The target is a plasmid stabilization system protein from an unclassified Methanothrix.

Target sequence: MSYDVLLSDAVSDYLKSQDRSRQKDILKHLYEMKVDPFKGDVMRLKPPLQRLYRKRIGSDRLLFSIRGEDVYLELMGDRSQIHGLAKRLERNRG

Starting nanobody, numbered sequentially along the chain: QVQLQESGGGLVQAGGSLRLSCAASGTTFSSNTMGWYRQAPGKEREFVAAIWSDGGTNYADSVKGRFTISRDNAKNTVYLQMNSLKPEDTAVYYCAVLRINYRLGALDAYWGQGTQVTVSS

Predicted starting complex, target first:
């Protein structure tokens, strides 16, 4: 089984801003998620952020959600940025 | 349009070697990322290796040092050399074209039909 992996504009922009070596490393992890979104260091966030999962990719963190066979890559950034971004994302929902 | 044909699978003793080939047809082979995945009975399909258009490679941790992905752009073919095979490498191996579509915001994988590799103890 494979998932449809979809990138938000924020994740696309983050990936494009990385140098080539870093892009390949990130893409390798995303291609793993195509068949197993929970591979590696993944945790579900606590309420009120429980619709999100966080995946560690080296020094980066990737926030994603899953609906059926769709994996939505919501935000990506370093550890210090991602917590604040996750809170803003959930506040803007409500 | 890309069509993928895997070959080279079979039965081999543990510790042995096999070389998988995947012939691709289409005008975009040399510009694409190519990969191998595998699926063992009762398990989810898993990533094995990727080779980018510039020749850079990445591997799953479980196969590093034992498997080598390579490409021959003149033949539109990607290879997976598998050495020091273990019973846990038994799976159907799938060749894939891997694309990122920034305009649509999607990661795409286009799969071949698969070739069976069986490693006996």
């Amino acid at each position: 089984m494979s998932y449809d992996v979809l990138l938000s504009d924020a994740v696309s922009d983050y990936l494009k801003s990385q140098d080539r070596s870093r892009q390949k490393d990130i893409l390798k992890h995303l291609y793993e998620m195509k068949v197993d979104p929970f591979k590696g260091d993944v945790m579900r966030l606590k309420p009120p952020l429980q619709r999100l999962y966080r995946k560690r990719i080296g020094s980066d963190r990737l926030l994603f959600s899953i609906r059926g066979e769709d994996v939505y890559l919501e935000l990506m950034g370093d550890r210090s940025q991602i917590h604040g971004l996750a809170k803003r994302l959930e506040r803007n929902r409500g | 349009q890309v069509q993928l044909q895997e070959s080279g699978g079979g039965l081999v003793q543990a510790g042995g070697s096999l070389r998988l080939s995947c012939a691709a047809s289409g005008t975009t082979f040399s510009s694409n990322t190519m990969g191998w995945y595998r699926q063992a009975p009762g398990k989810e399909r898993e990533f094995v290796a990727a080779i980018w258009s510039d020749g850079g490679t990445n591997y799953a941790d479980s196969v590093k040092g034992r498997f080598t992905i390579s490409r021959d752009n003149a033949k539109n073919t990607v290879y997976l050399q598998m050495n020091s095979l273990k019973p846990e490498d038994t799976a159907v191996y799938y060749c894939a074209v891997l694309r990122i579509n920034y305009r649509l915001g999607a990661l795409d994988a286009y799969w071949g039909q698969g070739t069976q590799v069986t490693v006996s103890s």

All structures and binding changes here are computed predictions, and none has been measured.

Is editing the nanobody's Trp52 to Ile, in CDR2, favourable for binding the target?

Prediction: No, strongly unfavourable. Trp52 lies against Lys24 and Leu27 on a target helix, and with Ile the complex has no reliable placement. A short, branched side chain may be a poor fit for the surface that the broad ring covers.

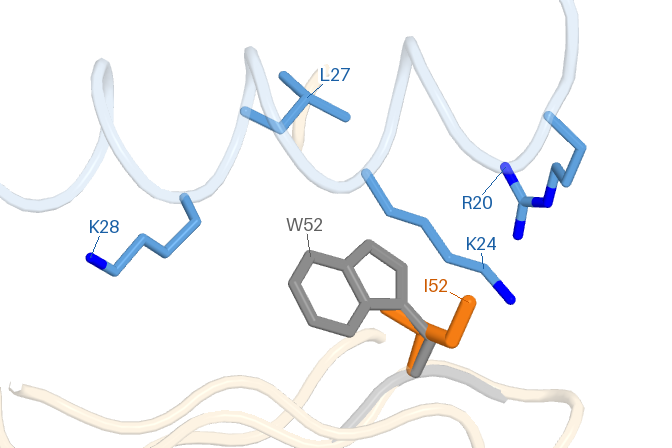
Trp52 to Ile, overlaid on the earlier pose near target Arg20, Lys24, Leu27 and Lys28, with the old side chain gray, the new one orange and target residues blue. Each close-up shows one of several predicted models, with close polar atoms joined by dashes; a bond that most other predictions lack is treated as absent in the text.

Claim: the variant with Asp54 to Ser and Leu107 to Lys binds better than the best design so far. Agree or disagree?

Prediction: Disagree; it binds far worse. Asp54 in CDR2 forms salt bridges with target Arg20 and Lys24. Leu107 in CDR3 nestles against target Val5, Leu30 and Tyr31, while its backbone hydrogen-bonds to Val5 and Lys34. The variant, whose position is uncertain, removes a complementary charge and brings a charge to a greasy patch. Either could be responsible.

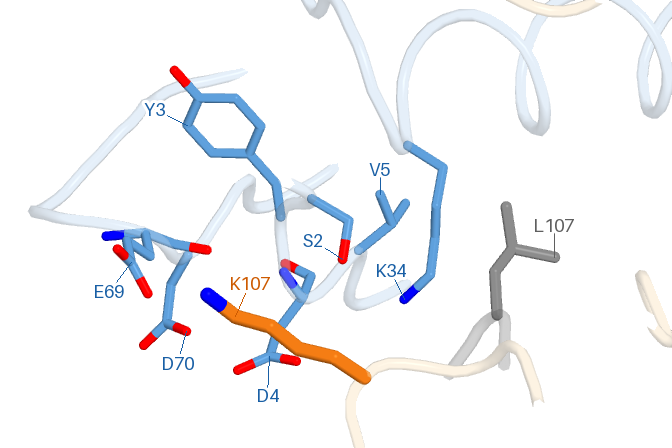
Leu107 to Lys, overlaid on the earlier pose near target Val5, Lys34 and neighbouring residues.

Does Ala109 to Glu, in CDR3, make the nanobody bind better?

Prediction: No, it binds far worse. Ala109 rests against target Lys34, so an acid might seem a natural partner, yet no convincing complex emerges. There may be too little room for a longer side chain.

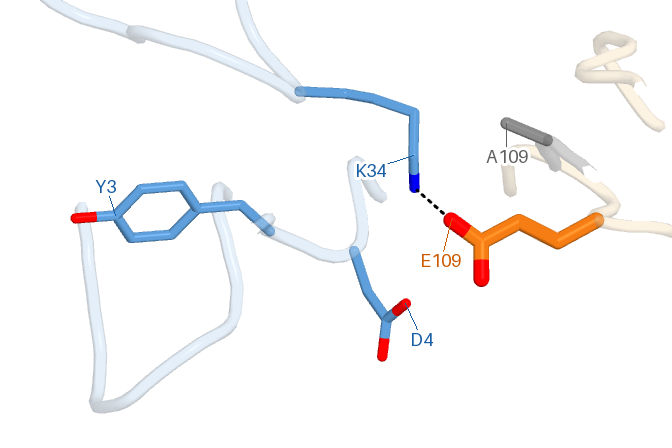
Ala109 to Glu, with target Tyr3, Asp4 and Lys34.

Should we expect Gly105 to Ser, in CDR3, to boost binding?

Prediction: No, expect a steep decline. Gly105 makes a backbone hydrogen bond with Leu7 on a target strand. Ser could in principle keep that bond, so the old contact does not explain why the variant fails to settle on the target.

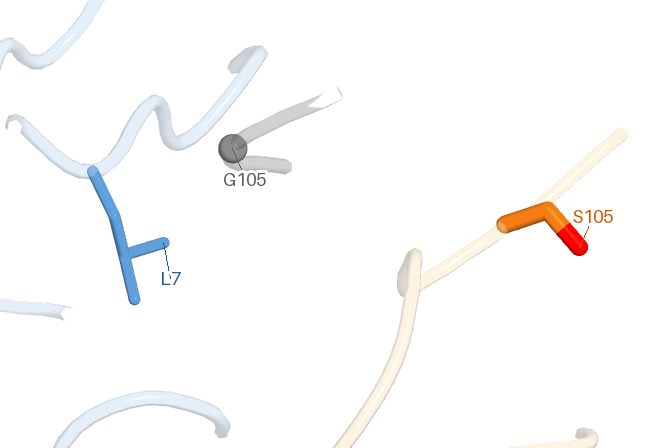
Gly105 to Ser, overlaid on the earlier pose beside target Leu7.

Is Ala109 to His affinity-enhancing, affinity-reducing or affinity-neutral?

Prediction: Strongly affinity-reducing. Replacing the methyl group beside target Lys34 with a ring leaves the binding mode unresolved. Since Glu and His differ in chemistry but fare alike, size is the likelier problem.

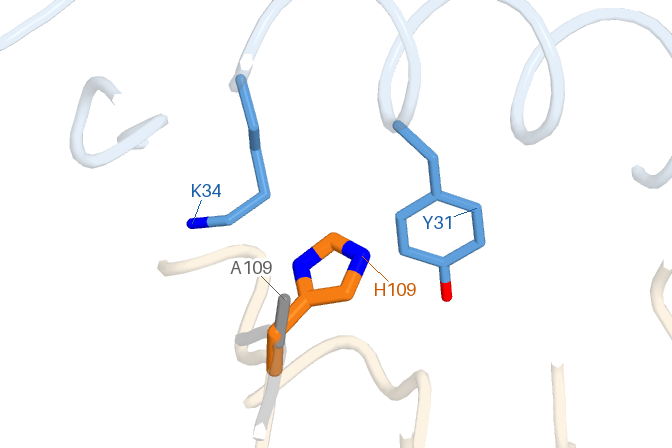
Ala109 to His, with target Tyr31 and Lys34.

If Ile100 in CDR3 became Gln, would binding suffer?

Prediction: Yes, severely. Ile100 makes a hydrophobic contact with target Leu7, and the Gln variant has no dependable fit. An amide probably pays to shed its water here without finding a hydrogen-bond partner.

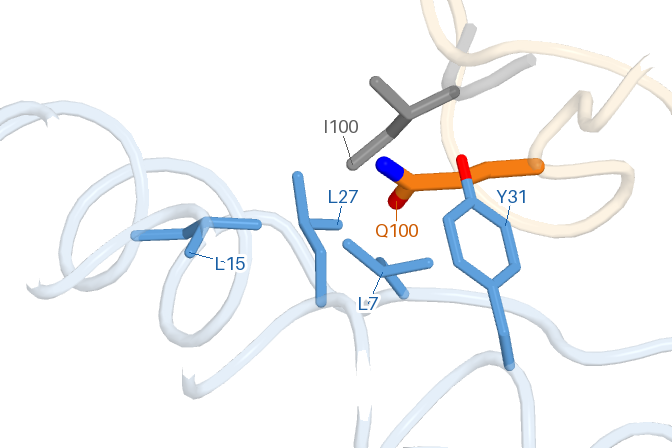
Ile100 to Gln, overlaid on the earlier pose near target Leu7, Leu15, Leu27 and Tyr31.

Would Ala106 to Pro, in CDR3, be a favourable edit?

Prediction: No, very unfavourable. Ala106 only grazes target Val5, Leu6 and Leu7, but it sits between two residues that pair with that strand's backbone. Proline restricts backbone angles and may distort the pairing, which would account for the lack of a well-defined complex.

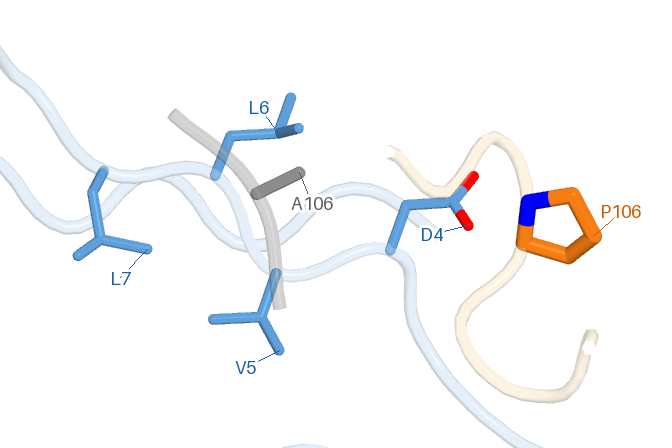
Ala106 to Pro, overlaid on the earlier pose along target Asp4 to Leu7.

Claim: Leu98 to Phe, in CDR3, improves on the best design so far. Agree or disagree?

Prediction: Disagree; binding is much weaker. Leu98 leans on target Tyr31. Aromatic rings can pair well, but this variant cannot be placed with confidence, perhaps because the rigid ring crowds a space that Leu fits.

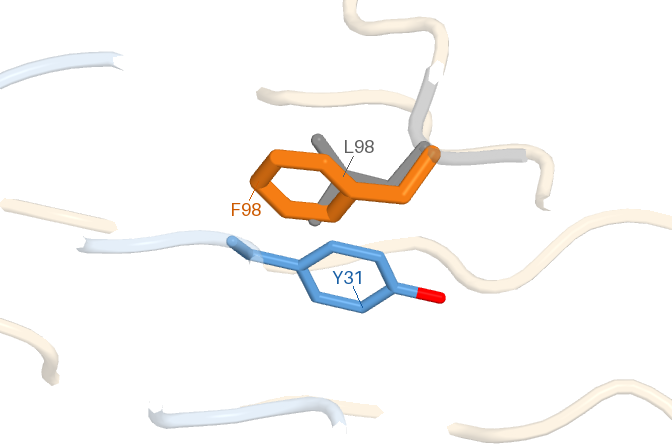
Leu98 to Phe, beside target Tyr31.

Does Ala106 to Thr make the nanobody bind better?

Prediction: Yes, binding goes up, and this variant becomes the best design so far. Like Ala, Thr only brushes target Val5, Leu6 and Leu7, and elsewhere the nanobody's Asp54 loses its salt bridge to target Arg20. The contacts do not explain the gain. Thr favours extended backbones, so it may steady the loop alongside the strand.

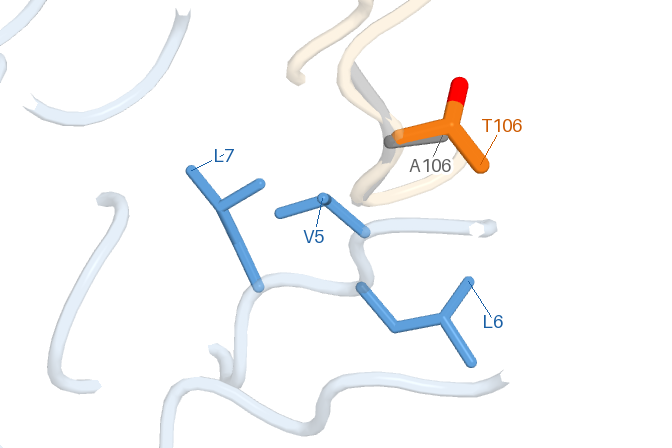
Ala106 to Thr, with target Val5, Leu6 and Leu7.

With Thr106 in place, should we expect a boost from Gly105 to Ile?

Prediction: No, expect a large decline. Ile keeps the backbone bond to target Leu7 and adds side-chain contact with it. Thr106 also gains contact with target Leu6, and Asp54 regains target Arg20. However, the nanobody's Phe47, Ile100 and Tyr102 lose their contacts with target Tyr31, Leu7 and Ser12, respectively. The local gain seems to come at the cost of the wider fit.

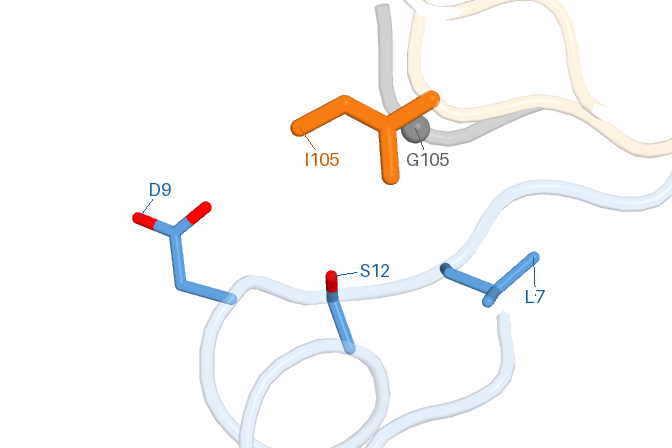
Gly105 to Ile, with target Leu7, Asp9 and Ser12.

Do Gly56 to Ser and Leu107 to Trp together enhance affinity, reduce it or leave it unchanged?

Prediction: They reduce it greatly, leaving no clear binding arrangement. Gly56 in CDR2 hardly reaches target Lys24, whereas Leu107 fits among target Val5, Leu30 and Tyr31. Trp may be too bulky there, though this variant cannot separate the two edits.

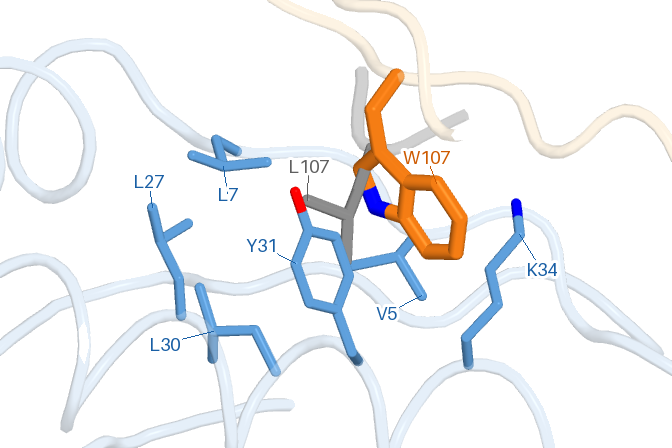
Leu107 to Trp, overlaid on the earlier pose near target Val5, Leu7, Leu27, Leu30, Tyr31 and Lys34.

If Thr106 became Leu, would binding suffer?

Prediction: Yes, it would, so Thr stays. Leu makes the same glancing contact with target Val5, Leu6 and Leu7, while the nanobody's framework Trp111 loses touch with target Val35. Extra hydrophobic bulk adds no packing here, consistent with this position mattering mainly for backbone shape.

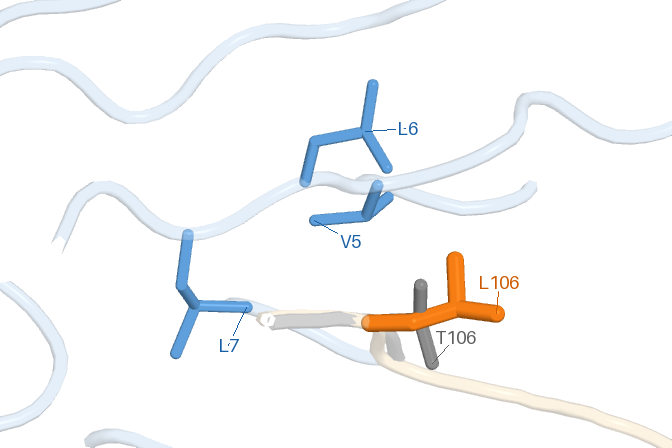
Thr106 to Leu, with target Val5, Leu6 and Leu7.

Is Trp52 to Phe a favourable edit?

Prediction: Yes, favourable, and Phe52 joins Thr106 in the best design so far. Phe keeps the contacts that Trp has at this stage, with target Lys24, Leu27 and Tyr31. The nanobody's Thr33 and Ala50 now reach target Tyr31 too, and Asp54 recovers its bridge to target Arg20, although Phe47 loses target Lys28. The smaller ring may let its neighbours close around the tyrosine.

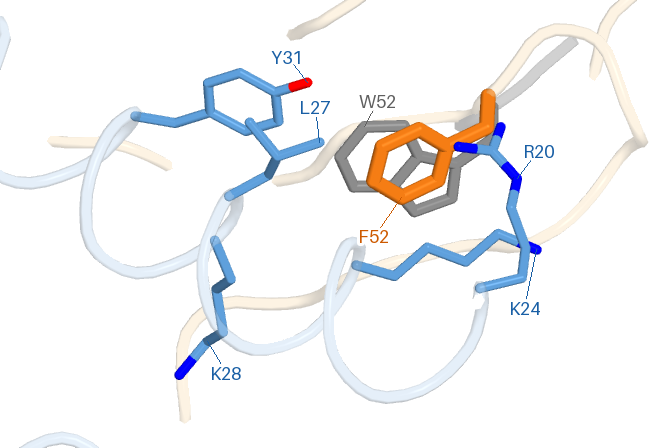
Trp52 to Phe, with target Arg20, Lys24, Leu27, Lys28 and Tyr31.

Claim: Gly56 to Ser on its own improves the best design so far. Agree or disagree?

Prediction: Disagree; it is about equal, and Gly stays. Ser turns a faint contact with target Lys24 into packing and a hydrogen bond, but a bond to a flexible lysine may be worth little more than one to water. This tolerance points to Trp107 as the trouble in the earlier pair, though position 52 has changed since.

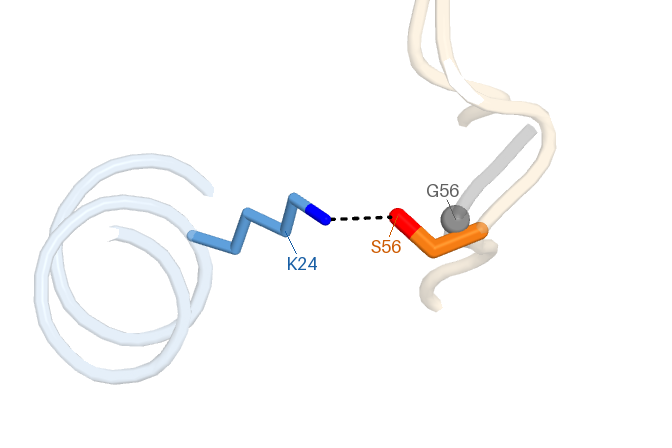
Gly56 to Ser, beside target Lys24.

Does Gly105 to Leu strengthen binding?

Prediction: No, binding stays about the same, and the edit is not kept. Leu preserves the backbone bond to target Leu7 and lies against target Leu7 and Asp9, while the nanobody's Tyr102 loses target Ser12. Evidently glycine is not essential. The contacts leave it unclear why Leu is tolerated when Ser and Ile, both tried alongside Trp52, are not.

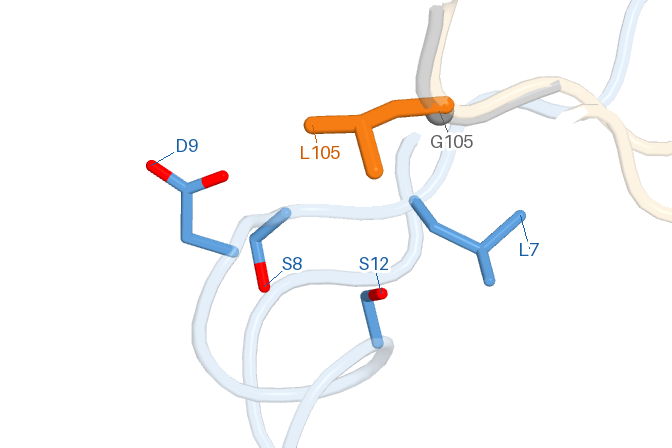
Gly105 to Leu, with target Leu7, Ser8, Asp9 and Ser12.

Should we expect a boost from Leu98 to Met together with Tyr102 to Ala?

Prediction: No, expect a sharp drop. In CDR3, Leu98 touches target Tyr31, and Tyr102 covers Ser12, Leu15 and Lys16 on a target helix. Ala cannot span that surface, and Met is more flexible than Leu. Either edit could contribute to the variant's uncertain placement.

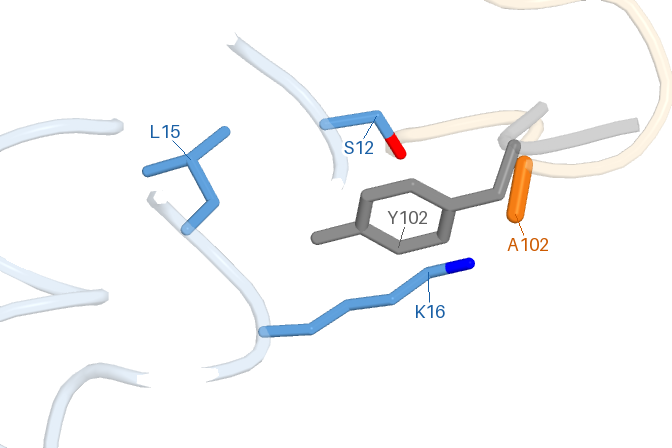
Tyr102 to Ala, with target Ser12, Leu15 and Lys16.

Is Thr33 to Pro combined with Asn58 to Ser affinity-enhancing, affinity-reducing or affinity-neutral?

Prediction: Strongly affinity-reducing, with no trustworthy complex. Thr33 in CDR1 meets target Tyr31, and Asn58 in CDR2 lies against target Lys28. Pro may bend the backbone and Ser may fall short of the lysine, but their effects cannot be told apart.

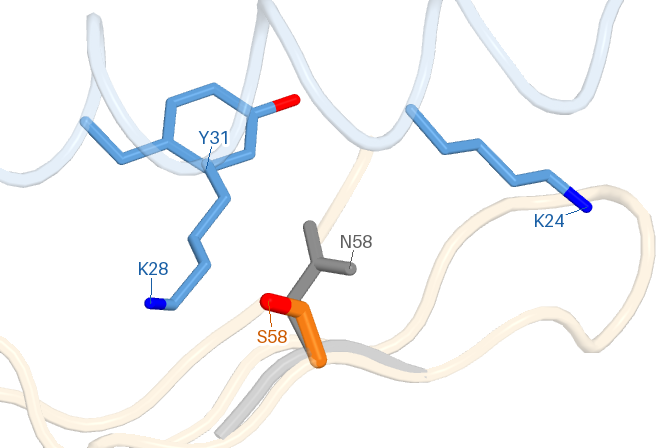
Asn58 to Ser, overlaid on the earlier pose near target Lys24, Lys28 and Tyr31.

If Phe52 became Glu and Asn101 became Asp, would binding suffer?

Prediction: No, it would improve, and both edits are kept. Glu52 gives up packing on target Lys24 and Leu27, but still touches target Tyr31 and now hydrogen-bonds to it. The nanobody's Asn58 gains a hydrogen bond to the backbone of target Lys24, while Asp54 loses its bridge to that lysine and Ile100 loses target Leu27. Position 101, in CDR3, has no consistent target contact before or after.

Position 52 therefore need not be aromatic, and Glu offers a hydrogen bond that Ile cannot. Added negative charge may also suit this basic face of the target, but neither edit is tested alone.

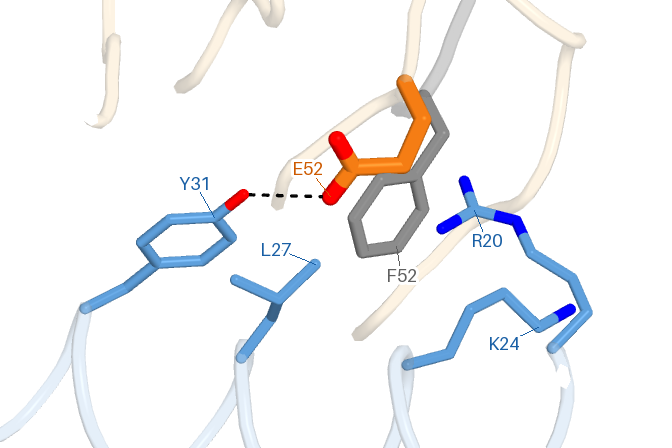
Phe52 to Glu, with target Arg20, Lys24, Leu27 and Tyr31.

The best design overall carries Trp52 to Glu, Asn101 to Asp and Ala106 to Thr. It has a confidently modelled interface and is predicted to bind far better than the starting nanobody.

Final sequence: QVQLQESGGGLVQAGGSLRLSCAASGTTFSSNTMGWYRQAPGKEREFVAAIESDGGTNYADSVKGRFTISRDNAKNTVYLQMNSLKPEDTAVYYCAVLRIDYRLGTLDAYWGQGTQVTVSS

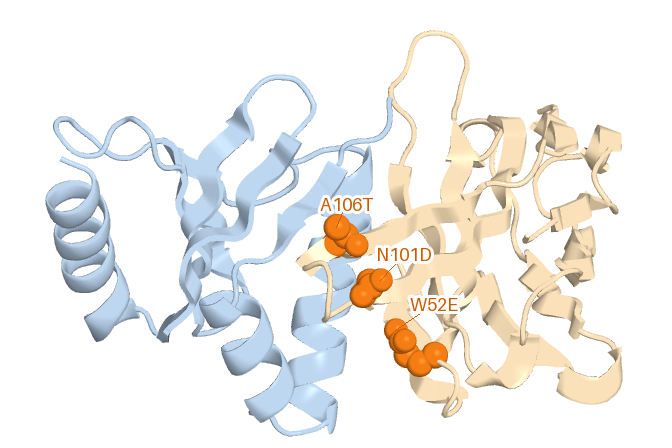
The final complex, with the target pale blue, the nanobody pale orange and the side chains that differ from the start as orange spheres.

For this target, the predictions favour a CDR3 that pairs with the exposed strand, through backbone bonds from nanobody positions 105 and 107 to target Leu7 and Val5. Between them, Thr106 does better than Ala or Leu. Hydrophobic Ile100 belongs against target Leu7, and a small Ala109 against target Lys34. The best design also retains Leu107 in its hydrophobic patch and Tyr102 over target Ser12 and Lys16, though these two are only ever edited alongside other positions.

Target Tyr31 is the centre of the modelled interface, surrounded by the nanobody's Thr33, Phe47, Ala50, Glu52, Leu98 and Leu107. At position 52, the predictions favour Phe over Trp, and favour Glu further when it comes with Asp101. Framework Tyr37 hydrogen-bonds to the backbone of target Tyr31 and joins Arg45 and Trp111 around target Val35. Acidic side chains complement the basic helix, with the nanobody's Asp54 bridging to target Arg20 and Asp61 to target Lys28.

The predictions disfavour larger side chains at 109, Phe at 98, Gln at 100, Ile at 52, Pro at 106, and Ser or Ile at 105. Extra contacts at 56 and 105 bring no predicted gain, so a new contact is best judged together with the fit of the whole interface.